Shaping a nanobody against a CpXC domain-containing protein

An isoleucine on one helix of the target lies at the heart of this site, with leucine, isoleucine and proline side chains of the starting nanobody gathered around it. The target is a CpXC domain-containing protein from Chloroflexota. All structures and effects described here come from a structural model, so they are plausible predictions that no experiment has checked.

Target sequence: MQLRCTYCQTMFAIGREEKLIAIQSMNDENLQYYHAHCPKCRRANRVERLKLEHSYPNWQADLKAITDAPADDSQAGKKL

Starting nanobody sequence: QVKLQESGGGLVQPGESLTLSCAVSVRNFYLYSMGWYRQAPGKQREMVASISLLGITEYLDSVKGRFTVSRDNTKNTVKLQMNSLKPEDTAIYYCNASIPKDGLLENYWGQGTQVTVSS

Modelled complex:
């Protein structure tokens, strides 16, 4: 997912791992938005939860897999 | 709040194996990227192995094929299997947990465990 910083116009990405962390953080805090920090100016950019979810259709399955994961996950990254 | 405790270090001969374990006390352990670092006397600390929350692994070139990192999210543990140990593997080994927070990478470290491979 690509973002343009509303302050300095720098283009930056939110990767899959950050999306999962963001969704779980919003679950824990009962929030519908996430603050993505610009890598250049470090200012927070608001991202709506639904936009994160639409950019990561498989997020529920992946989040469940990492919470239910068995031992020895060294092979898990190859399937993605 | 976040506590890491390494175990499994010791003195071994070249060619032998050791398994290091790291017990992690933290909420939502499964969201952390985990890693093993080592530091020999007079040298800088270096990353040896890492495993992401999605199970993606990375290794120092000199340990590839000999060391294997794994995690168990149900037991909040990370392991480093060290095979074919060499004298140059002698170091203090540290467990690391990291997670992005507010645009910064937060890092947490254990006390370390000594690994000594006799020459």
């Amino acid at each position: 997912m690509q973002l343009r910083c509303t302050y300095c116009q720098t283009m930056f990405a939110i990767g899959r791992e950050e999306k999962l962390i963001a969704i779980q953080s919003m679950n824990d805090e009962n929030l519908q938005y996430y603050h993505a920090h610009c890598p250049k100016c470090r200012r927070a950019n608001r991202v709506e939860r639904l936009k994160l979810e639409h950019s990561y259709p498989n997020w529920q399955a992946d989040l469940k897999a990492i919470t239910d994961a068995p031992a020895d996950d060294s092979q898990a990254g190859k399937k993605l | 709040q976040v506590k890491l405790q390494e175990s499994g270090g010791g003195l071994v001969q070249p060619g032998e194996s050791l398994t290091l374990s790291c017990a992690v006390s933290v909420r939502n352990f499964y969201l952390y990227s985990m890693g093993w670092y080592r530091q020999a006397p007079g040298k800088q600390r270096e990353m040896v192995a890492s495993i992401s929350l999605l199970g993606i692994t990375e290794y120092l070139d000199s340990v590839k094929g000999r060391f294997t990192v794994s995690r168990d999210n149900t037991k909040n543990t990370v392991k480093l299997q060290m095979n074919s140990l060499k004298p140059e593997d002698t170091a203090i080994y540290y467990c690391n947990a990291s997670i992005p927070k507010d645009g910064l990478l937060e890092n947490y470290w254990g006390q370390g465990t000594q690994v000594t491979v006799s020459s």

Residues are numbered sequentially along each chain, not by an antibody scheme. The central isoleucine is target I21, and its helix also carries R16, E17, E18, L20, Q24 and D28. A second helical stretch supplies L63, I66 and T67, and strands supply Y34, H35, H37 and R42. All mutations are in the binder, and each mutant is built from and compared with the running best, initially the starting design.

The first mutant combines Y30M and L31H in CDR1 with L54V in CDR2. Y30 rests on target I66 and T67, L31 on target I21 and Q24, and L54 on target R16, E17 and L20. Would these mutations make the binder better? Probably not; it looks far worse. The model cannot place it reliably on the target. Losing a ring, adding polarity and shortening a leucine could each weaken the nonpolar contact.

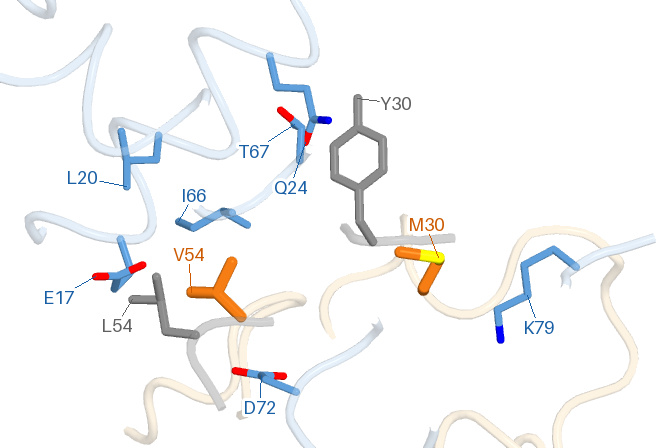
L54V and Y30M near target E17, L20, Q24, I66 and T67, with old side chains in gray, new ones in orange and target residues in blue. Each close-up shows one of several predicted models, with close polar atoms joined by dashes; the text counts only contacts that most of the models share.

In CDR2, S52 hydrogen-bonds to target E17 and G55 grazes target A76 and G77, while L104 in CDR3 leans on target R42. Should S52D with G55N and L104I be considered a gain-of-binding variant? No, it is predicted to lose a great deal of binding. No dependable arrangement emerges. An aspartate facing E17 sets like charges together, a plausible but unproven cause.

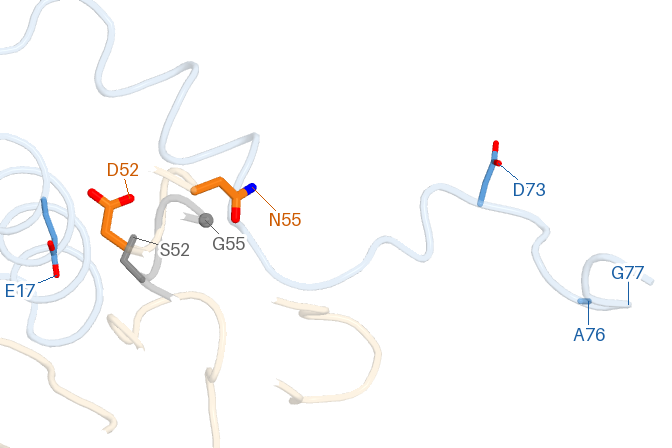
S52D and G55N near target E17, A76 and G77.

Y30F removes the hydroxyl from the ring on target I66 and T67, and L104D puts an acid in place of the leucine on target R42. Does this mutant hold on to the target more tightly? Seemingly yes, by prediction, and it becomes the running best. F30 keeps those contacts and adds target Q24, while D104 forms a salt bridge with R42. The plain ring may suit its largely nonpolar surroundings and the acid complements the arginine, so either could account for the gain.

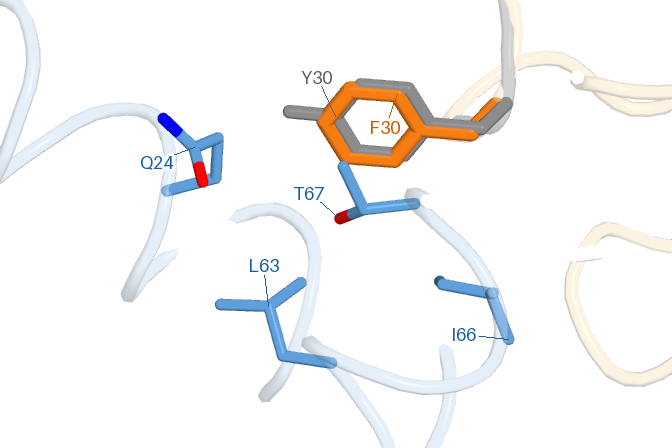
Y30F near target Q24, L63, I66 and T67.

F30 now touches target Q24, I66 and T67, L53 in CDR2 nestles among target E17, L20, I21 and I66, and the backbone of G103 in CDR3 hydrogen-bonds to target R42. Does the F30Y, L53E, G103W mutant bind less well than the running best? Yes, far less well in the model, which finds no convincing fit. Tyrosine at 30 was workable at the start, so suspicion falls more on an acid in a greasy spot beside E17, or on a bulky replacement for a flexible glycine.

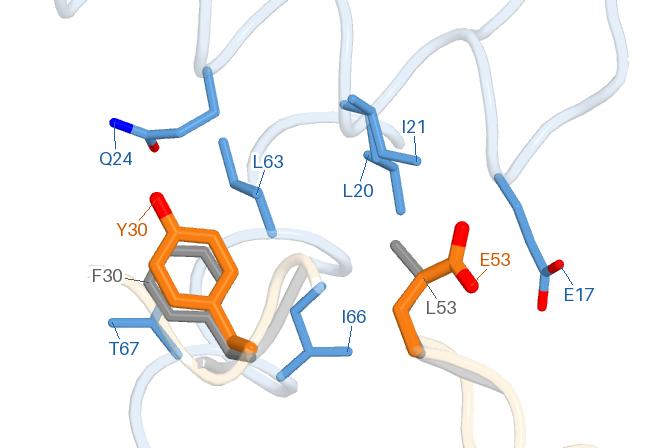
F30Y and L53E near target E17, L20, I21, Q24, I66 and T67.

L31I reshapes the leucine on target I21 and Q24, and G103D alters the glycine bonded to target R42. Would this pair improve the binder? Probably not; it looks much worse. I31 keeps Q24 but loses I21. D103 touches target H37 and forms a salt bridge with R42, while binder D104 loses its own. The charge pair merely moves, apparently at the price of a nonpolar contact.

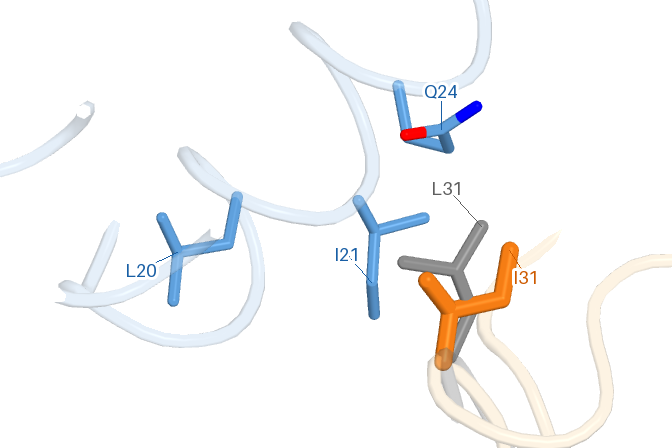
L31I near target L20, I21 and Q24.

S52 still hydrogen-bonds to target E17, and D104 pairs with target R42. Should S52R with D104F count as a gain-of-binding variant? Yes, it is predicted to gain binding, and it is the new running best. R52 lies along E17 and forms a salt bridge with it, F104 rests against R42, and binder framework residue T74 picks up target D68. The long, positive arginine seems well matched to E17, though it is not tested alone. The salt bridge at 104 is evidently dispensable here.

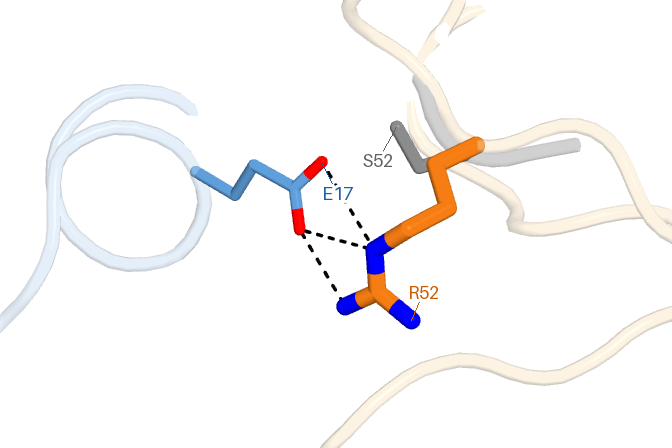
S52R near target E17.

L31F and L53R replace the leucine on target I21 and Q24 and the one now on target E17 and I66. Does this mutant grip the target more tightly? Seemingly not; its predicted grip loosens sharply, and its position becomes uncertain. The ring may be too wide at 31, and a charge may be unwelcome against I66 even with E17 nearby.

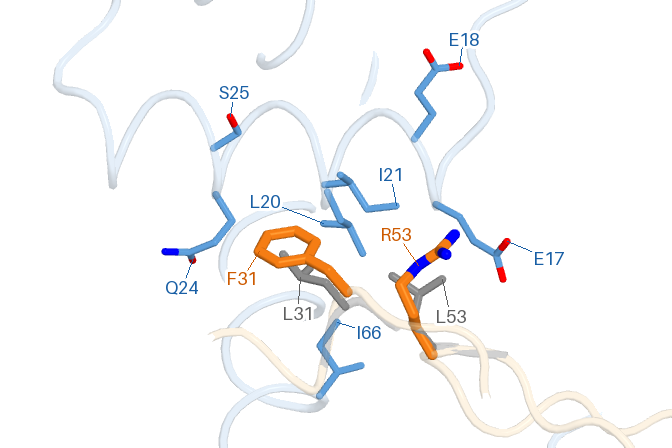
L31F and L53R near target E17, L20, I21, Q24 and I66.

The next mutant carries T57I in CDR2 with P100R and K101R in CDR3. P100 sits on target I21, while T57 and K101 have no consistent partner. Does it bind less well than the running best? Yes, it is expected to bind far less well. R100 lies against target E18, R101 just brushes target Y34, and I57 still has no partner. The binder shifts, losing the contacts of T74 with target D68 and G103 with target R42. The remodelled CDR3 may seat poorly, but the contacts do not single out a cause.

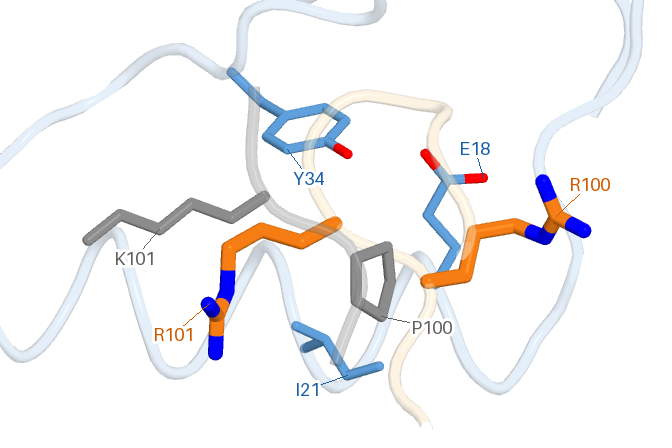
P100R and K101R near target E18, I21 and Y34.

In CDR1, R27 now only grazes target D28, and L31 remains on target I21 and Q24. Would R27K with L31W make the binder better? Probably not; it looks far worse, with no trustworthy placement. Lysine preserves the charge at a light contact, so the likelier problem is tryptophan crowding a space that suits leucine.

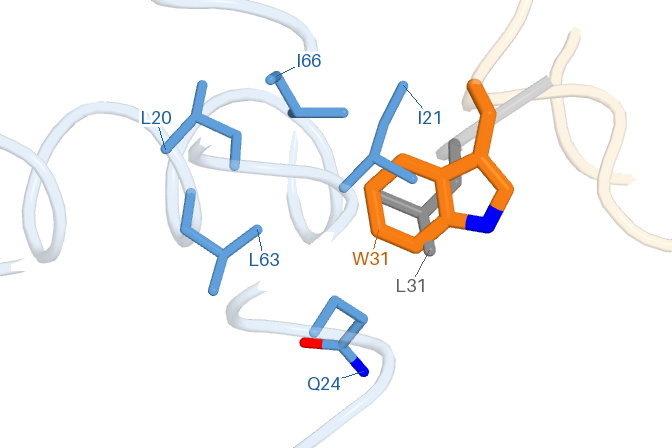
L31W near target L20, I21, Q24, L63 and I66.

L53I changes the leucine on target E17 and I66, and F104M the ring on target R42. Is this a gain-of-binding variant? No, predicted binding is about the same, and the running best stands. I53 keeps both partners and adds target I21, and M104 still touches R42, although the bond from binder G103 to R42 goes. Both positions appear to accept these nonpolar substitutes.

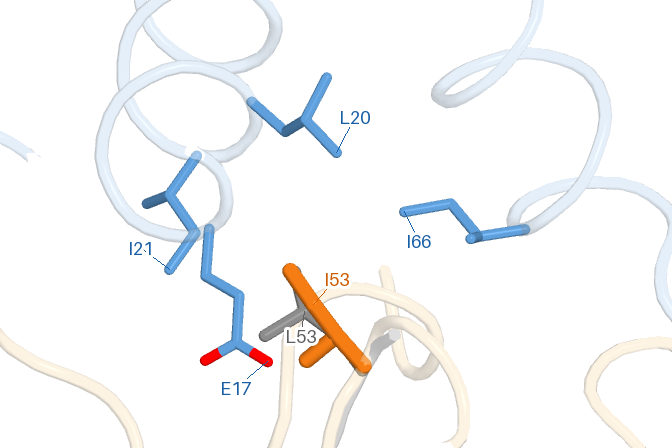
L53I near target E17, L20, I21 and I66.

R52 holds its salt bridge with target E17, while K101 and L105 in CDR3 make no lasting contact. Does the R52S, K101E, L105P mutant hold on more tightly? Seemingly not; its modelled grip is far weaker, and no clear binding position is found. Serine gives up the salt bridge, but earlier designs managed with it. The charge reversal at 101 or a proline constraining the loop may therefore contribute.

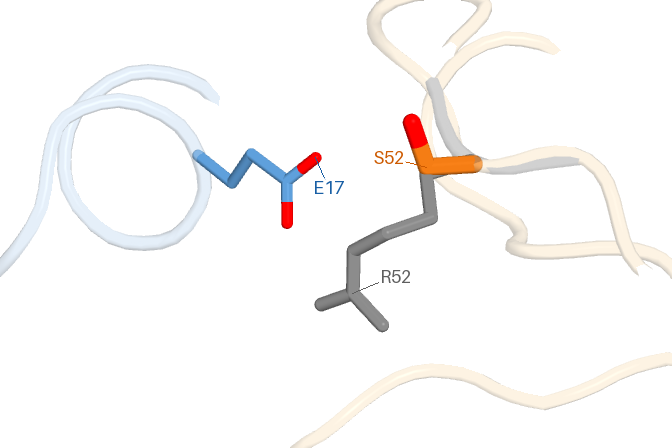
R52S near target E17.

T57I and P100R return, this time with D102H. T57 has no regular partner, P100 rests on target I21, and D102 in CDR3 skims target H37. Does this mutant bind less well than the running best? No, it is predicted to bind better, and it takes over as the running best. I57 stays clear of the target and R100 meets target E18. H102 lies against target Y34 and makes hydrogen bonds involving backbone atoms with Y34, H35 and H37, the last joining backbone to backbone. The backbone of binder G103 trades target R42 for E18, and F104 settles on H37. CDR3 seems to fasten along the target's strand. Since T57I and P100R fared badly alongside K101R, the gain probably depends on D102H, on keeping K101, or on both.

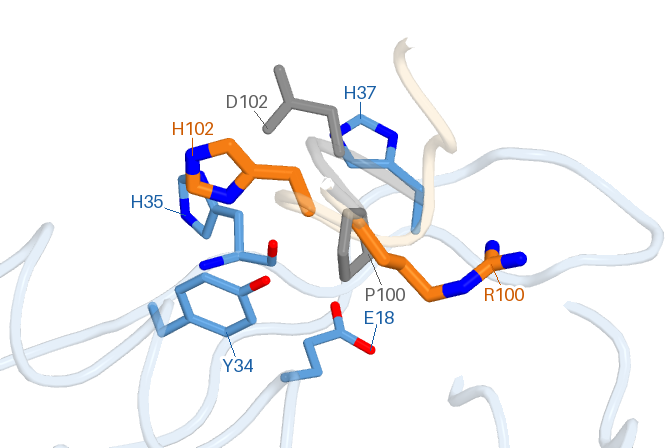
D102H and P100R near target E18, Y34, H35 and H37.

K101 now brushes target E18, I21, S25 and Y34, and H102 follows target Y34, H35 and H37. Would K101N with H102T make the binder better? Probably not; it looks worse. N101 retains only a faint touch on Y34. T102 keeps backbone bonds with Y34 and H37 but loses the H35 bond and the snug contact with Y34, and binder framework residue N73 loses its backbone bond to target A69. The histidine ring, or the lysine's charge near E18, may add something that backbone pairing cannot.

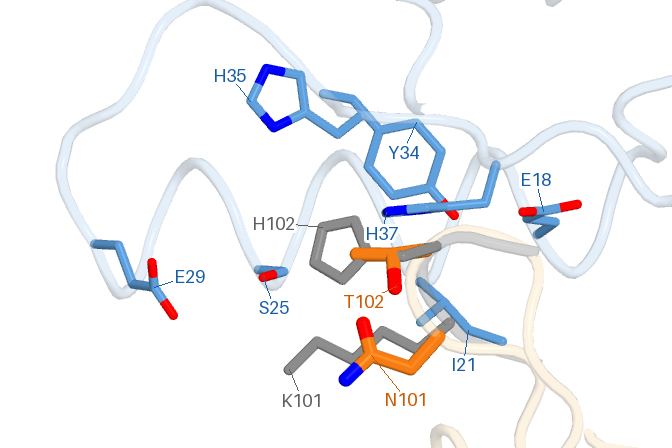
H102T and K101N near target E18, I21, S25, Y34, H35 and H37.

R52H replaces the arginine paired with target E17, and L54F the leucine on target R16, E17, L20 and D62. Should this be considered a gain-of-binding variant? No, the computed loss is large. H52 hardly reaches E17, and F54 exchanges D62 for target I66. Binder N28 gains target Q24 and H102 gains target E18, but framework residues D72 and N73 lose target P70 and A69, respectively. The missing salt bridge and a ring that nudges the binder are both plausible causes.

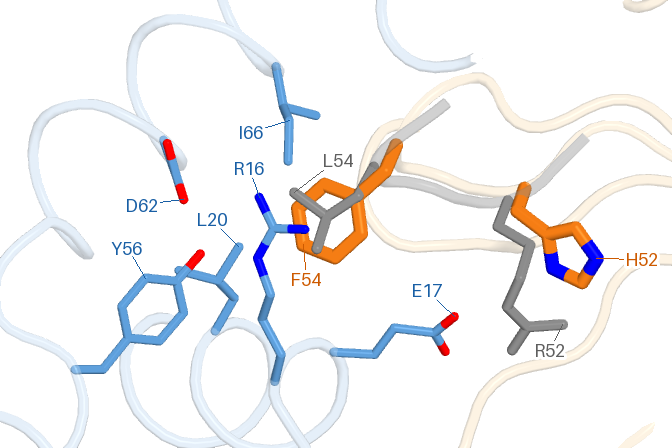
L54F and R52H near target R16, E17, L20, D62 and I66.

R52 pairs with target E17, I99 in CDR3 sits on target I21, and H102 lines the target's Y34 to H37 strand. Does the R52N, I99Y, H102F mutant hold on more tightly? Seemingly not; its predicted grip loosens greatly. N52 offers E17 a hydrogen bond instead of a salt bridge, Y99 still touches I21, and F102 follows the strand but loses the H35 bond. Binder D72 and N73 again let go of target P70 and A69. Much of the interface survives, suggesting that charge and precise bonding matter more here than added rings.

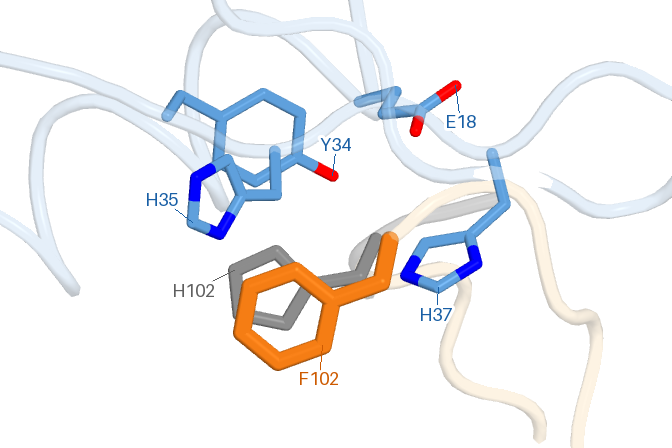
H102F near target E18, Y34, H35 and H37.

L31I and K101R alter the leucine on target I21 and Q24 and the lysine lightly touching target E18, I21, S25 and Y34. Does this mutant bind less well than the running best? Yes, much less well by prediction. The binder moves, I31 ends up on target I66, and R101 has no stable partner. Binder D72 loses target P70 and A71, and N73 loses its bond to the I66 backbone. Each mutation has appeared in an earlier losing mutant, so either may disturb the fit despite looking conservative.

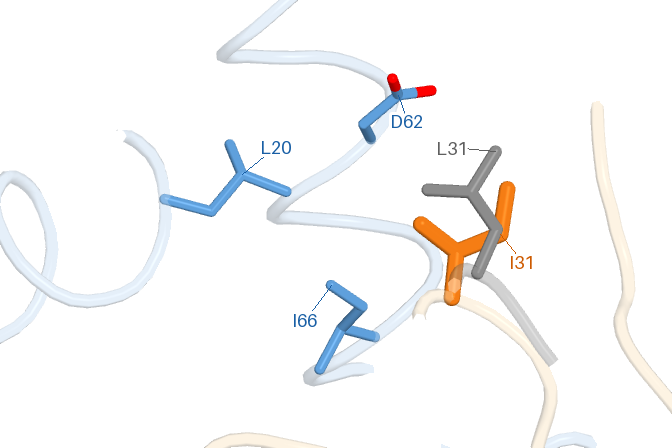
L31I near target L20, D62 and I66.

F30 spans target Q24, L63, I66 and T67, and L53 touches target E17 and I66. Would exchanging their side chains, through F30L and L53F, improve the binder? Probably not; it looks far worse. L30 reaches only I66, while F53 adds target L20 and I21. The binder slides, separating L31 from target I21, D72 from target P70, and N73 from the I66 backbone. The ring seems to belong at 30, and at 53 it may displace its neighbours.

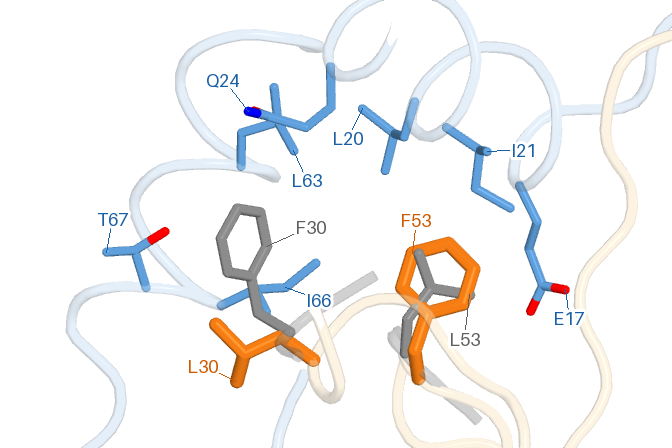
L53F and F30L near target E17, L20, I21, Q24, L63, I66 and T67.

L31Y enlarges the side chain on target I21 and Q24, and L53G removes the one on target E17 and I66. Should this mutant be considered a gain-of-binding variant? No, it is expected to lose binding heavily, and the model settles on no reliable complex. Crowding at 31 and a cavity at 53 could both be responsible.

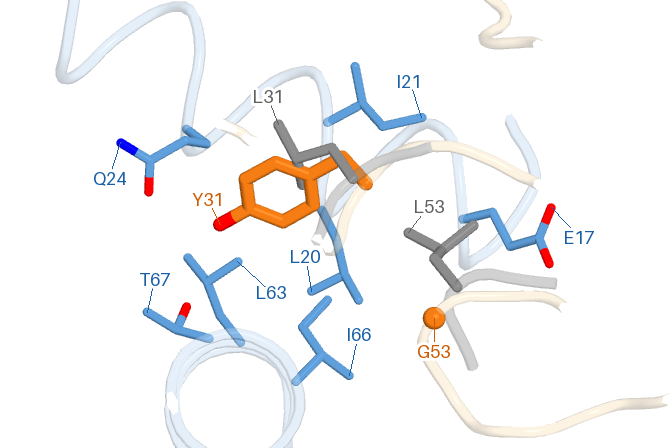
L31Y and L53G near target E17, L20, I21, Q24 and I66.

The best design overall is the one completed by T57I, P100R and D102H. It also carries Y30F and S52R, with phenylalanine replacing the original L104. It is predicted to bind far better than the starting design, and the model is confident of its interface.

Final nanobody sequence: QVKLQESGGGLVQPGESLTLSCAVSVRNFFLYSMGWYRQAPGKQREMVASIRLLGIIEYLDSVKGRFTVSRDNTKNTVKLQMNSLKPEDTAIYYCNASIRKHGFLENYWGQGTQVTVSS

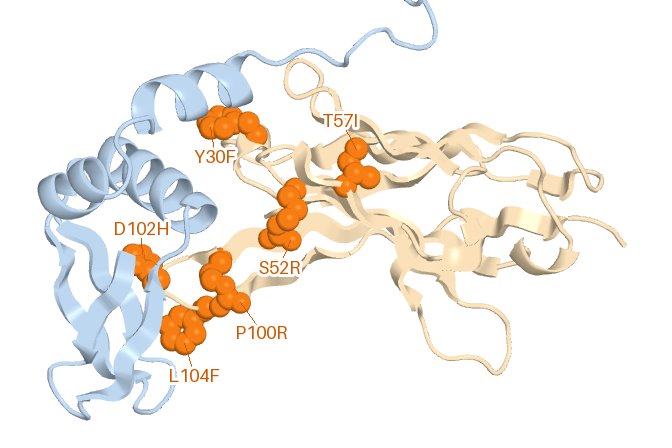
The final complex, with the target in pale blue, the binder in pale orange and side chains that differ from the start as orange spheres.

Because the mutations come in groups, preferences at single positions remain inferences. The predictions favor a closely fitted nonpolar core on the target's helices: phenylalanine at binder position 30 against target L63, I66 and T67, leucine at 31 and isoleucine at 99 against target I21, leucine or isoleucine at 53 against target I66, and leucine at 54 against target L20. Around this core they favor arginines at 27, 52 and 100 facing target D28, E17 and E18, respectively. In CDR3 they favor histidine at 102 along the target's Y34 to H37 strand, flanked by lysine at 101 and glycine at 103, with more latitude at 104. Binder framework residues 72 to 74 support the interface along target I66 to A71.

The predictions argue against replacing L31, since every mutant that does so fares far worse. They also discourage a charge, a ring or glycine at 53, a smaller or bulkier residue at 54, an acid facing target E17, giving up R52, and new contacts that come at the cost of the binder's existing seat on the target.